Sequence changes in a minibinder against an HxlR family transcriptional regulator

The target is an HxlR family transcriptional regulator from Bacteria.

Target sequence: MAHDPNKPACRTISGLLQRVGDKWSVLVVHTLAHGSRRFSELRREIPSVSQRMLTLTLRNLERDGLVNRTVTPTVPPRVDYELTELGHALTVPINALSQWALDNVDAISAAQARFDAARDEPNPASFA

Starting minibinder, 64 residues: PSVSSLSEEQFASLMRILRRAHRSLRAHLRRILEPAGEEGRELLESFDEAWARVYREVRRRKRQ

Every structure and every binding effect described here is computed, the effects being predicted from modelled interfaces, and none has been measured.

1. The first variant makes three edits to the parent sequence, here the starting minibinder: I17V and R20E in the first helix and S46G in the second. Together they are predicted to weaken binding. In the parent sequence, I17 only grazes the target's L90, R20 has no lasting partner, and S46 forms a hydrogen bond with the target's W100. The model settles on no reliable arrangement for the variant, so its new contacts cannot be read. Glycine has no side chain to replace serine's polar group, which may contribute, but the three effects cannot be separated. The parent sequence is unchanged.

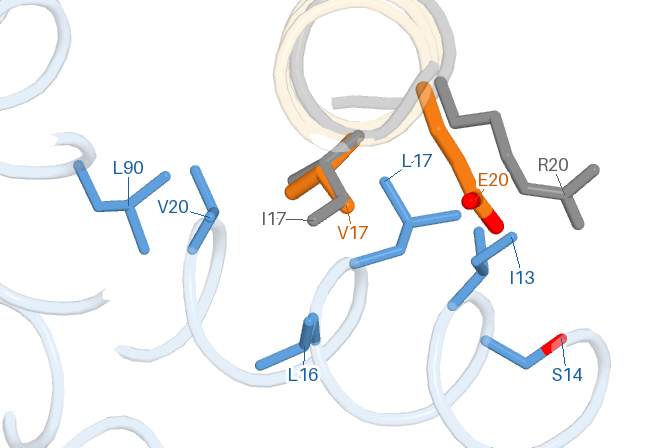
Close-up of I17V and R20E, with the variant laid onto the earlier design's pose; the old side chains are gray, the new ones orange, and the target's I13, S14, L16, L17, V20 and L90 blue. Throughout, dashed lines are the polar contacts of just the one model drawn; the text goes by what most predictions agree on, which may be fewer bonds.

2. The next variant carries a single edit in the second helix, F47M. The prediction is again weaker binding. F47 rests against the target's W100, one aromatic ring against another. Methionine is also nonpolar but has no ring, and losing the aromatic partner may cost something in this sequence. The variant's own interface is not modelled reliably enough to show what M47 does instead. F47 stays in the parent sequence.

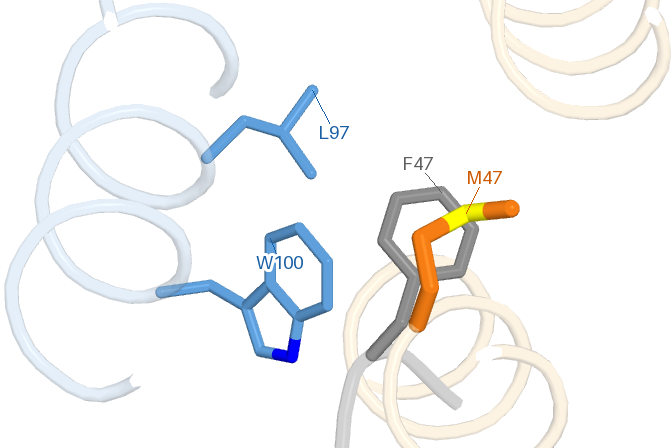
Close-up of F47M, with the target's L97 and W100.

3. Three edits come together in this variant: S5R in the loop before the first helix, and S24P and L25M within that helix. Binding is predicted to strengthen by a large margin. S5 gives up its hydrogen bond to the target's E85, and R5 finds no lasting partner. P24 now sits against the target's V20, and M25 reaches I13, L16 and L17, where neither original residue had a steady contact. Elsewhere, the binder's V3 meets V92, Q10 hydrogen-bonds to E85 and S13 touches L86, while the salt bridge between the binder's E39 and the target's R114 disappears. The added nonpolar contact from positions 24 and 25 probably helps, though no variant isolates either edit. All three are carried forward into the parent sequence.

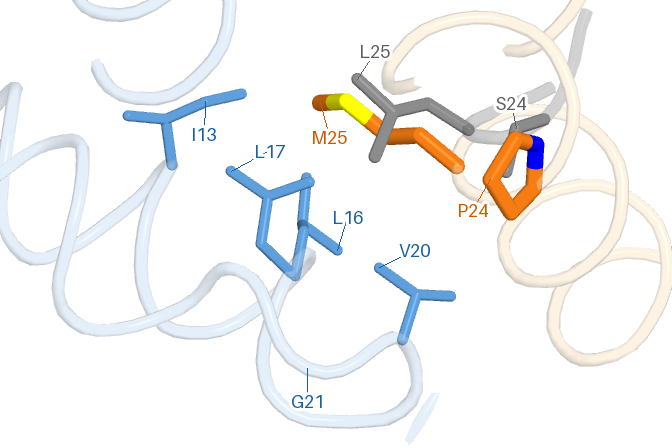
Close-up of S24P and L25M, with the target's I13, L16, L17, V20 and G21.

4. Here the edits are L14R and L33Y in the first helix and L43F in the second. The combination is predicted to weaken binding severely. In the parent sequence, L14 lies against the target's A89 and L90, L33 makes slight contact with A111, and L43 packs among W100, N104 and A107. No dependable arrangement emerges for the variant. A charged arginine is a poor match for the nonpolar surface that L14 covers, which may be part of the problem, but the blame cannot be divided among the three. The parent sequence keeps its leucines.

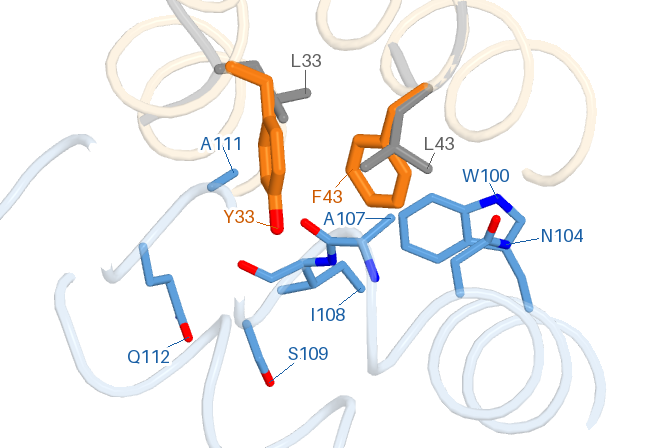
Close-up of L33Y and L43F, with the variant laid onto the earlier design's pose and the target's W100, N104, A107, I108, S109, A111 and Q112.

5. One residue late in the second helix changes in this variant, E57K. The predicted effect is a large loss of binding. E57 has only a marginal contact with the target's V92, and the model gives no trustworthy view of K57. The edit reverses the side chain's charge, yet so slight a contact does not explain so large a loss. E57 remains.

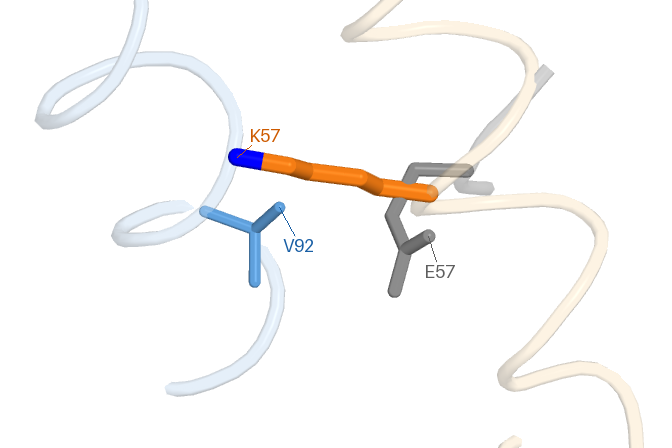
Close-up of E57K, with the target's V92.

6. This variant combines A21H and M25F in the first helix with L43Q in the second. It is predicted to bind far more weakly than the parent sequence. A21 lightly touches the target's D22, M25 packs on I13, L16 and L17, and L43 sits against W100, N104 and A107. None of the replacements can be placed with confidence. Glutamine brings a polar group to a position where leucine makes largely nonpolar contact, a plausible cost, although the other two edits may matter as much. None of the three is kept.

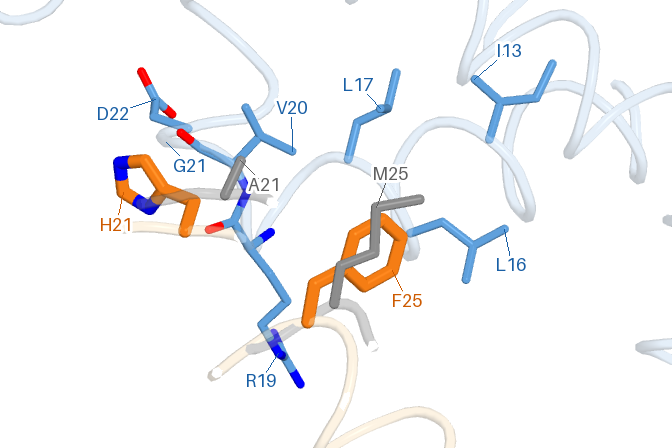
Close-up of A21H and M25F, with the target's I13, L16, L17, R19, V20, G21 and D22.

7. Position 47 changes again, this time as F47Y. The variant is predicted to weaken binding greatly. Y47 still packs on the target's W100, so the direct contact survives. The losses lie elsewhere: the binder's Q10 no longer hydrogen-bonds to E85, S13 leaves L86, and M25 loses I13. Tyrosine differs from phenylalanine by one hydroxyl, and that added polarity may suit this contact poorly. The parent sequence retains F47.

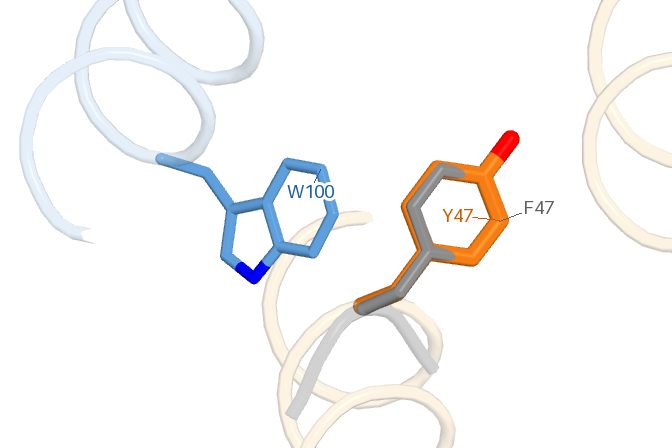
Close-up of F47Y, with the target's W100.

8. The edits in this variant are L29V in the first helix, with F47L and E57A in the second. Predicted binding falls sharply. Both V29 and L47 still lie against the target's W100, and A57 grazes V92 just as E57 does. The binder's L6 gains A89 and A21 gains V20, but S13 loses L86 and I17 loses both L66 and L90. Valine and leucine are smaller than the residues they replace, so a poorer fill around W100 is one possible reason. The edits are not tested apart here, and the parent sequence stands.

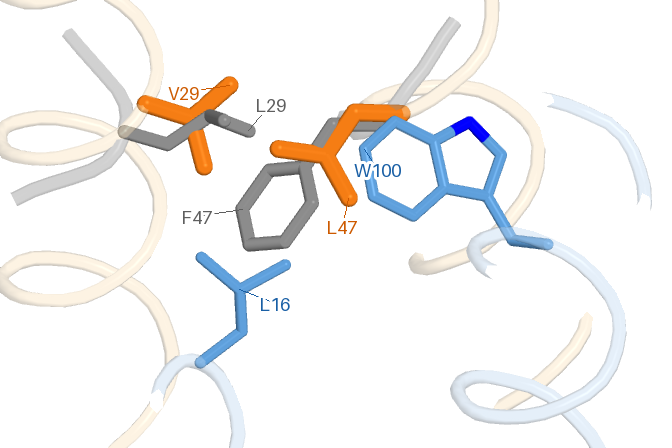
Close-up of L29V and F47L, with the target's L16 and W100.

9. F47M returns, now in a parent sequence that already holds R5, P24 and M25. This time it is predicted to strengthen binding. M47 keeps the contact with the target's W100 that F47 makes. Around it, the binder's S2 gains H88 and A89 and L6 gains E85, while V3 loses V92, Q10 loses its hydrogen bond to E85 and S13 loses L86. Methionine's flexible, nonpolar side chain may adapt well to W100 in this setting. The contacts do not show why the same edit has the opposite predicted effect in the starting sequence. M47 joins the parent sequence.

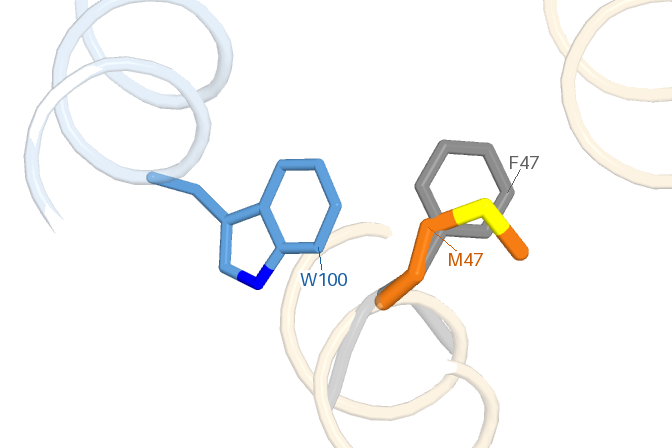
Close-up of F47M, with the target's W100.

10. The second helix receives a much larger side chain in this variant, A50F. Binding is predicted to weaken strongly. A50 packs on the target's W100, and the small alanine leaves little bulk between the helix and that ring. The variant has no reliable modelled interface, but phenylalanine may simply be too large for the space. A50 is retained.

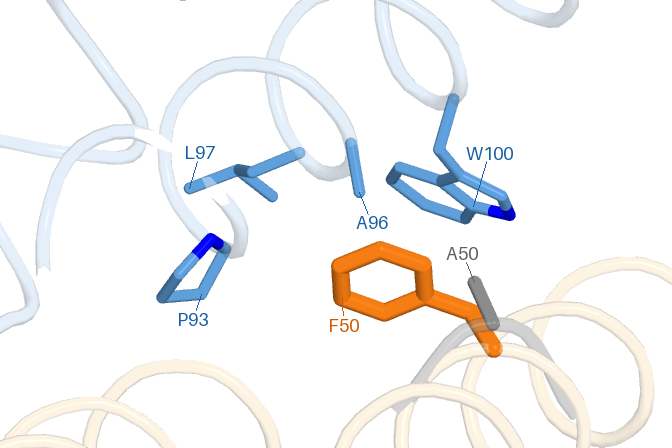
Close-up of A50F, with the target's P93, A96, L97 and W100.

11. In the first helix, L18A trims a leucine to alanine. The prediction is a steep drop in binding. L18 covers the target's P93, a contact between two nonpolar side chains. Alanine is nonpolar too but much smaller, so the likely cost is lost contact area, although A18 itself cannot be placed dependably. The parent sequence keeps L18.

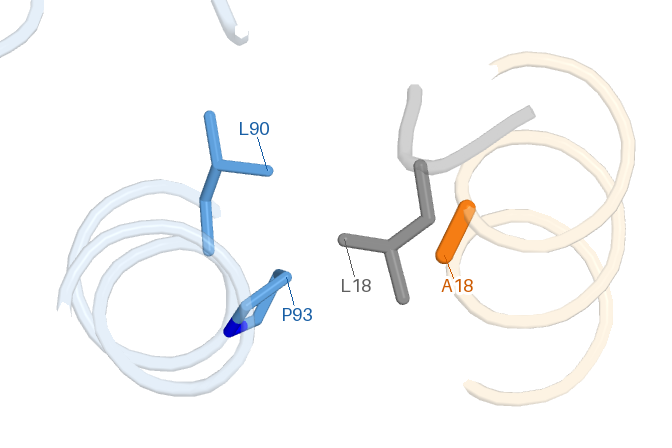
Close-up of L18A, with the target's L90 and P93.

12. E57K is tried once more, now alongside M47. As in the earlier parent sequence, it is predicted to weaken binding by a wide margin. E57 still does little more than brush the target's V92, and K57 again has no trustworthy position. The repeated result suggests that position 57 tolerates a positive charge poorly, but the target contacts offer no clear reason. E57 stays.

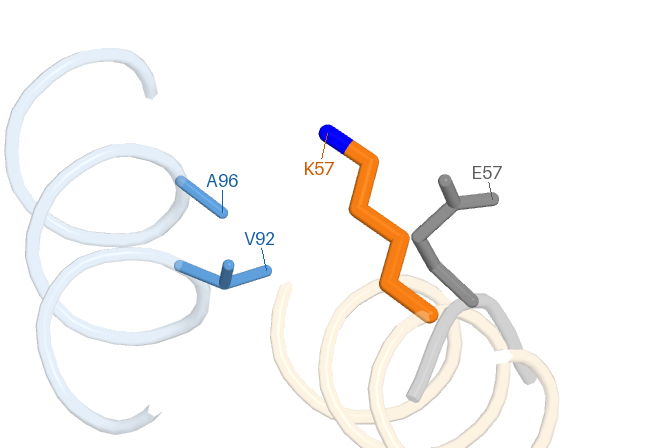
Close-up of E57K, with the target's V92 and A96.

13. Three edits are combined here: L6D in the loop before the first helix, L29Q in that helix and E57Y in the second. The variant is predicted to bind far less strongly. L6 packs on the target's E85, L86 and A89, L29 lies against L16 and W100, and E57 is close to V92. No replacement can be read in a confident interface. Aspartate would bring a negative charge towards the acidic E85, so repulsion is a reasonable suspicion, without ruling out the other two edits. The parent sequence does not change.

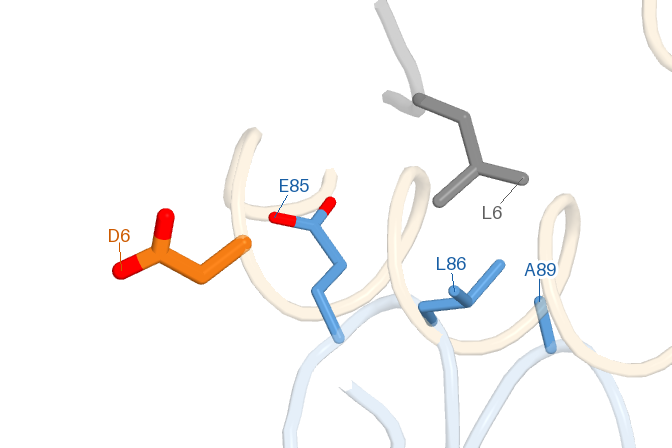
Close-up of L6D, with the variant laid onto the earlier design's pose and the target's E85, L86 and A89.

14. A single edit near the start of the first helix, S13E, makes this variant. It is predicted to weaken binding. S13 has a faint contact with the target's L86. E13 packs on L86 more fully, but it also places its negative charge near the target's D64, and this repulsion probably outweighs the added contact. The binder's S2 also leaves H88 and A89, and L6 leaves E85. S13 remains in place.

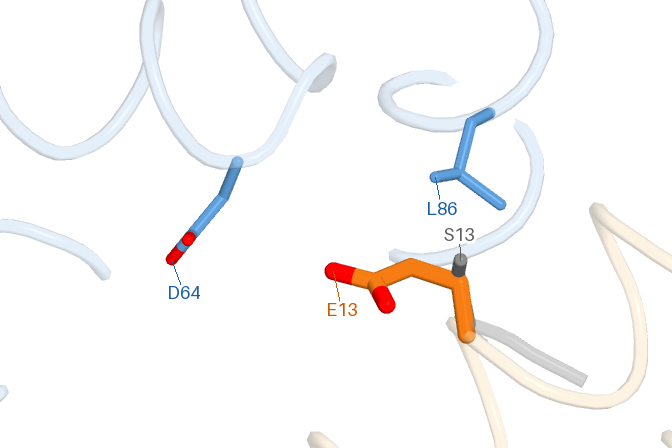
Close-up of S13E, with the target's D64 and L86.

15. W51I replaces the second helix's tryptophan. The predicted loss of binding is large. W51 packs on the target's L97, offering a broad nonpolar surface. Isoleucine keeps the nonpolar character but covers less area, which may be why it falls short. The model finds no firm position for I51. The parent sequence keeps W51.

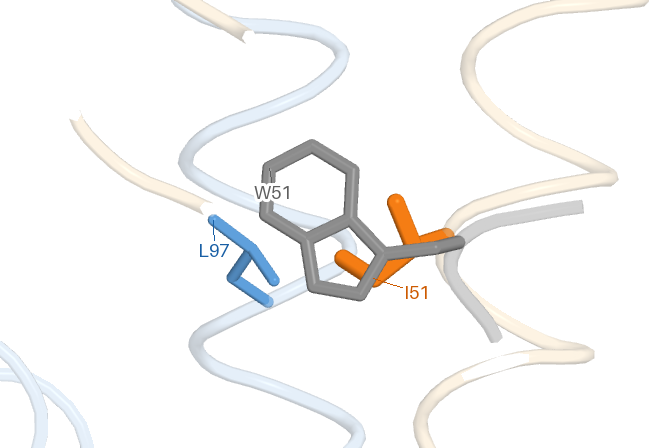
Close-up of W51I, with the target's L97.

16. Towards the end of the first helix, I32A shortens another nonpolar side chain. Binding is predicted to become much weaker. I32 packs among the target's A111, Q112 and F115. A32 only skims A111 and F115 and no longer meets Q112, while the neighbouring R31 of the binder also loses F115. The smaller side chain probably leaves this end of the interface underfilled. I32 is kept.

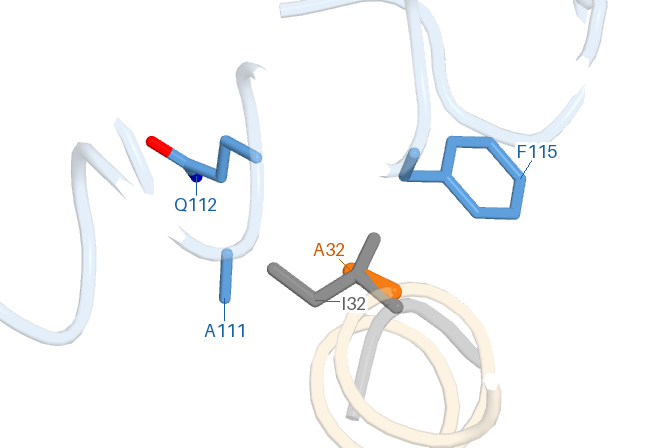
Close-up of I32A, with the target's A111, Q112 and F115.

17. Position 32 changes again in this variant, as I32T, together with L33G in the same helix and R61V near the end of the second. The set is predicted to cause a large loss of binding. I32 packs on the target's A111, Q112 and F115, L33 touches A111 lightly, and R61 lies against V92. None of the new residues has a dependable position. Threonine is smaller and more polar than isoleucine, which may hurt, but the three edits are inseparable. All three are left out of the parent sequence.

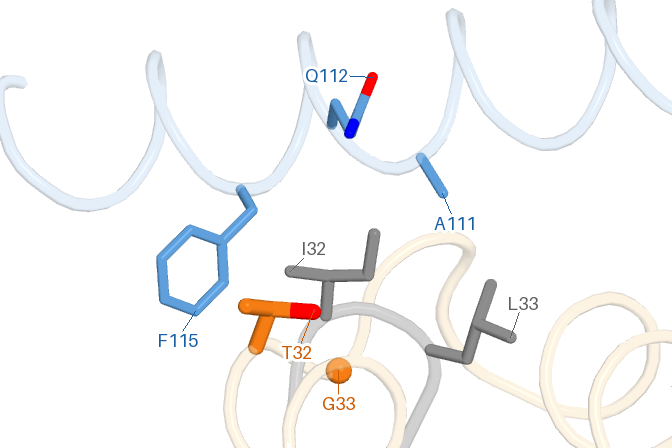
Close-up of I32T and L33G, with the variant laid onto the earlier design's pose and the target's A111, Q112 and F115.

18. In the middle of the interface, L43K exchanges a nonpolar side chain for a charged one. The variant is predicted to weaken binding heavily. L43 packs on the target's N104, A107 and I108. Lysine's positive charge is likely to be unfavourable against the nonpolar A107 and I108, though K43 has no reliable modelled contacts. L43 stays.

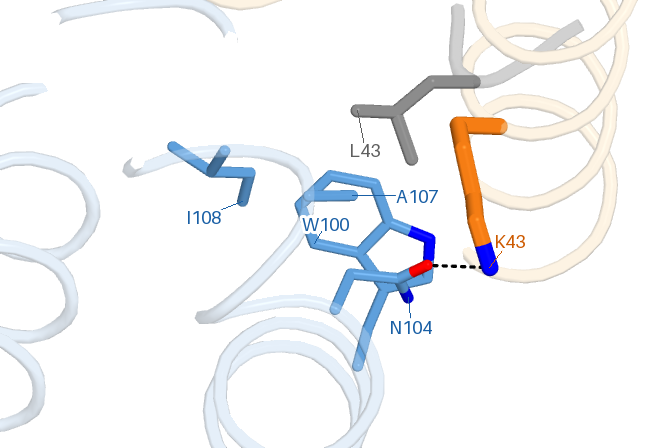
Close-up of L43K, with the target's W100, N104, A107 and I108.

19. This variant combines V3M in the loop before the first helix with M25Q and R31F within it. Predicted binding drops markedly. M3 keeps the target's A89 and adds V92. M25, however, packs on I13, L17 and W100, whereas Q25 only skims L16 and R19, and F31 loses the contact that R31 has with F115. S2 also leaves H88 and A89, and L6 leaves E85. Glutamine's polarity may suit the nonpolar site at position 25 poorly, but no edit can be judged alone. The parent sequence is unchanged.

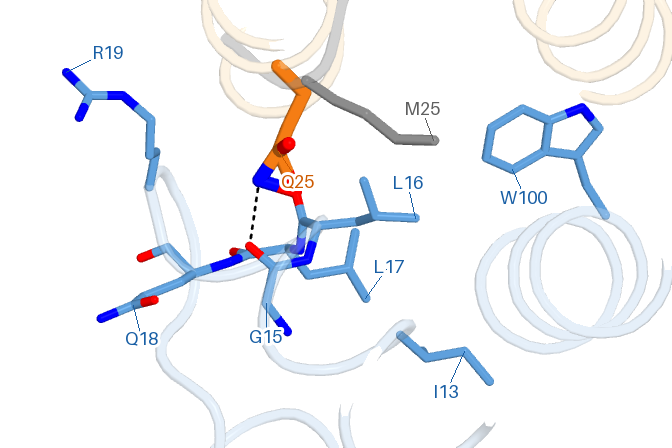
Close-up of M25Q, with the target's I13, G15, L16, L17, Q18, R19 and W100.

The overall best is therefore the variant from paragraph 9, which differs from the starting minibinder by S5R, S24P, L25M and F47M. It is predicted to bind far more strongly than the start.

Final sequence: PSVSRLSEEQFASLMRILRRAHRPMRAHLRRILEPAGEEGRELLESMDEAWARVYREVRRRKRQ

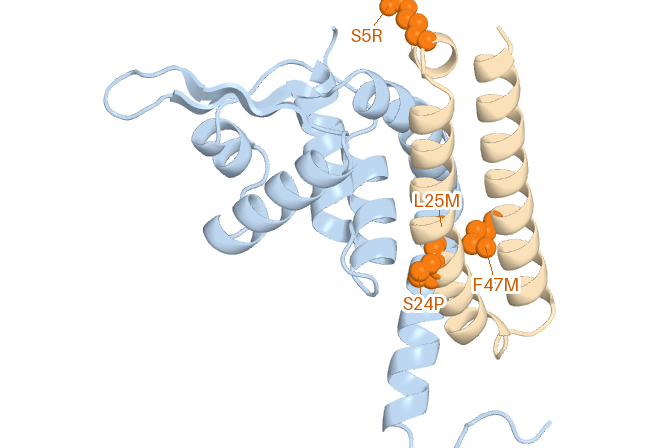
The whole final complex, with the target pale blue, the binder pale orange, and the side chains that differ from the start shown as orange spheres.

What this target wants from a binder, as far as the predictions show, is a mostly nonpolar surface of well-chosen sizes. In the binder's second helix, they favor leucine at 43 against the target's N104, A107 and I108; lysine alone is predicted to be very costly there, and phenylalanine and glutamine appear only in weaker combinations. They favor tryptophan at 51 against L97, and a small residue at 50 beside W100. In the first helix, leucine at 18 against P93 and isoleucine at 32 against A111, Q112 and F115 both need their bulk, since alanine alone is predicted to weaken binding greatly at either position.

Position 47 calls for a nonpolar partner for W100, but the best choice depends on the rest of the sequence. Methionine is favored only once R5, P24 and M25 are present, and tyrosine is disfavored. At 25, methionine reaches I13, L17 and W100, and it arrived in the strongly favored trio with R5 and P24; the share of each remains unknown. Phenylalanine and glutamine at 25 appear only within weaker combinations.

Polar and charged groups have narrower roles. In the final model, the binder's S46 hydrogen-bonds to W100, the side chain of S2 hydrogen-bonds to the backbone of A89, and R20 forms a salt bridge with D64. The predictions disfavor a negative charge at 13, near D64, and offer a weaker warning against one at 6, near E85, because L6D was not tested alone. Glutamate at 57 is best left in place: lysine is strongly disfavored in two parent sequences, for reasons the contacts leave open.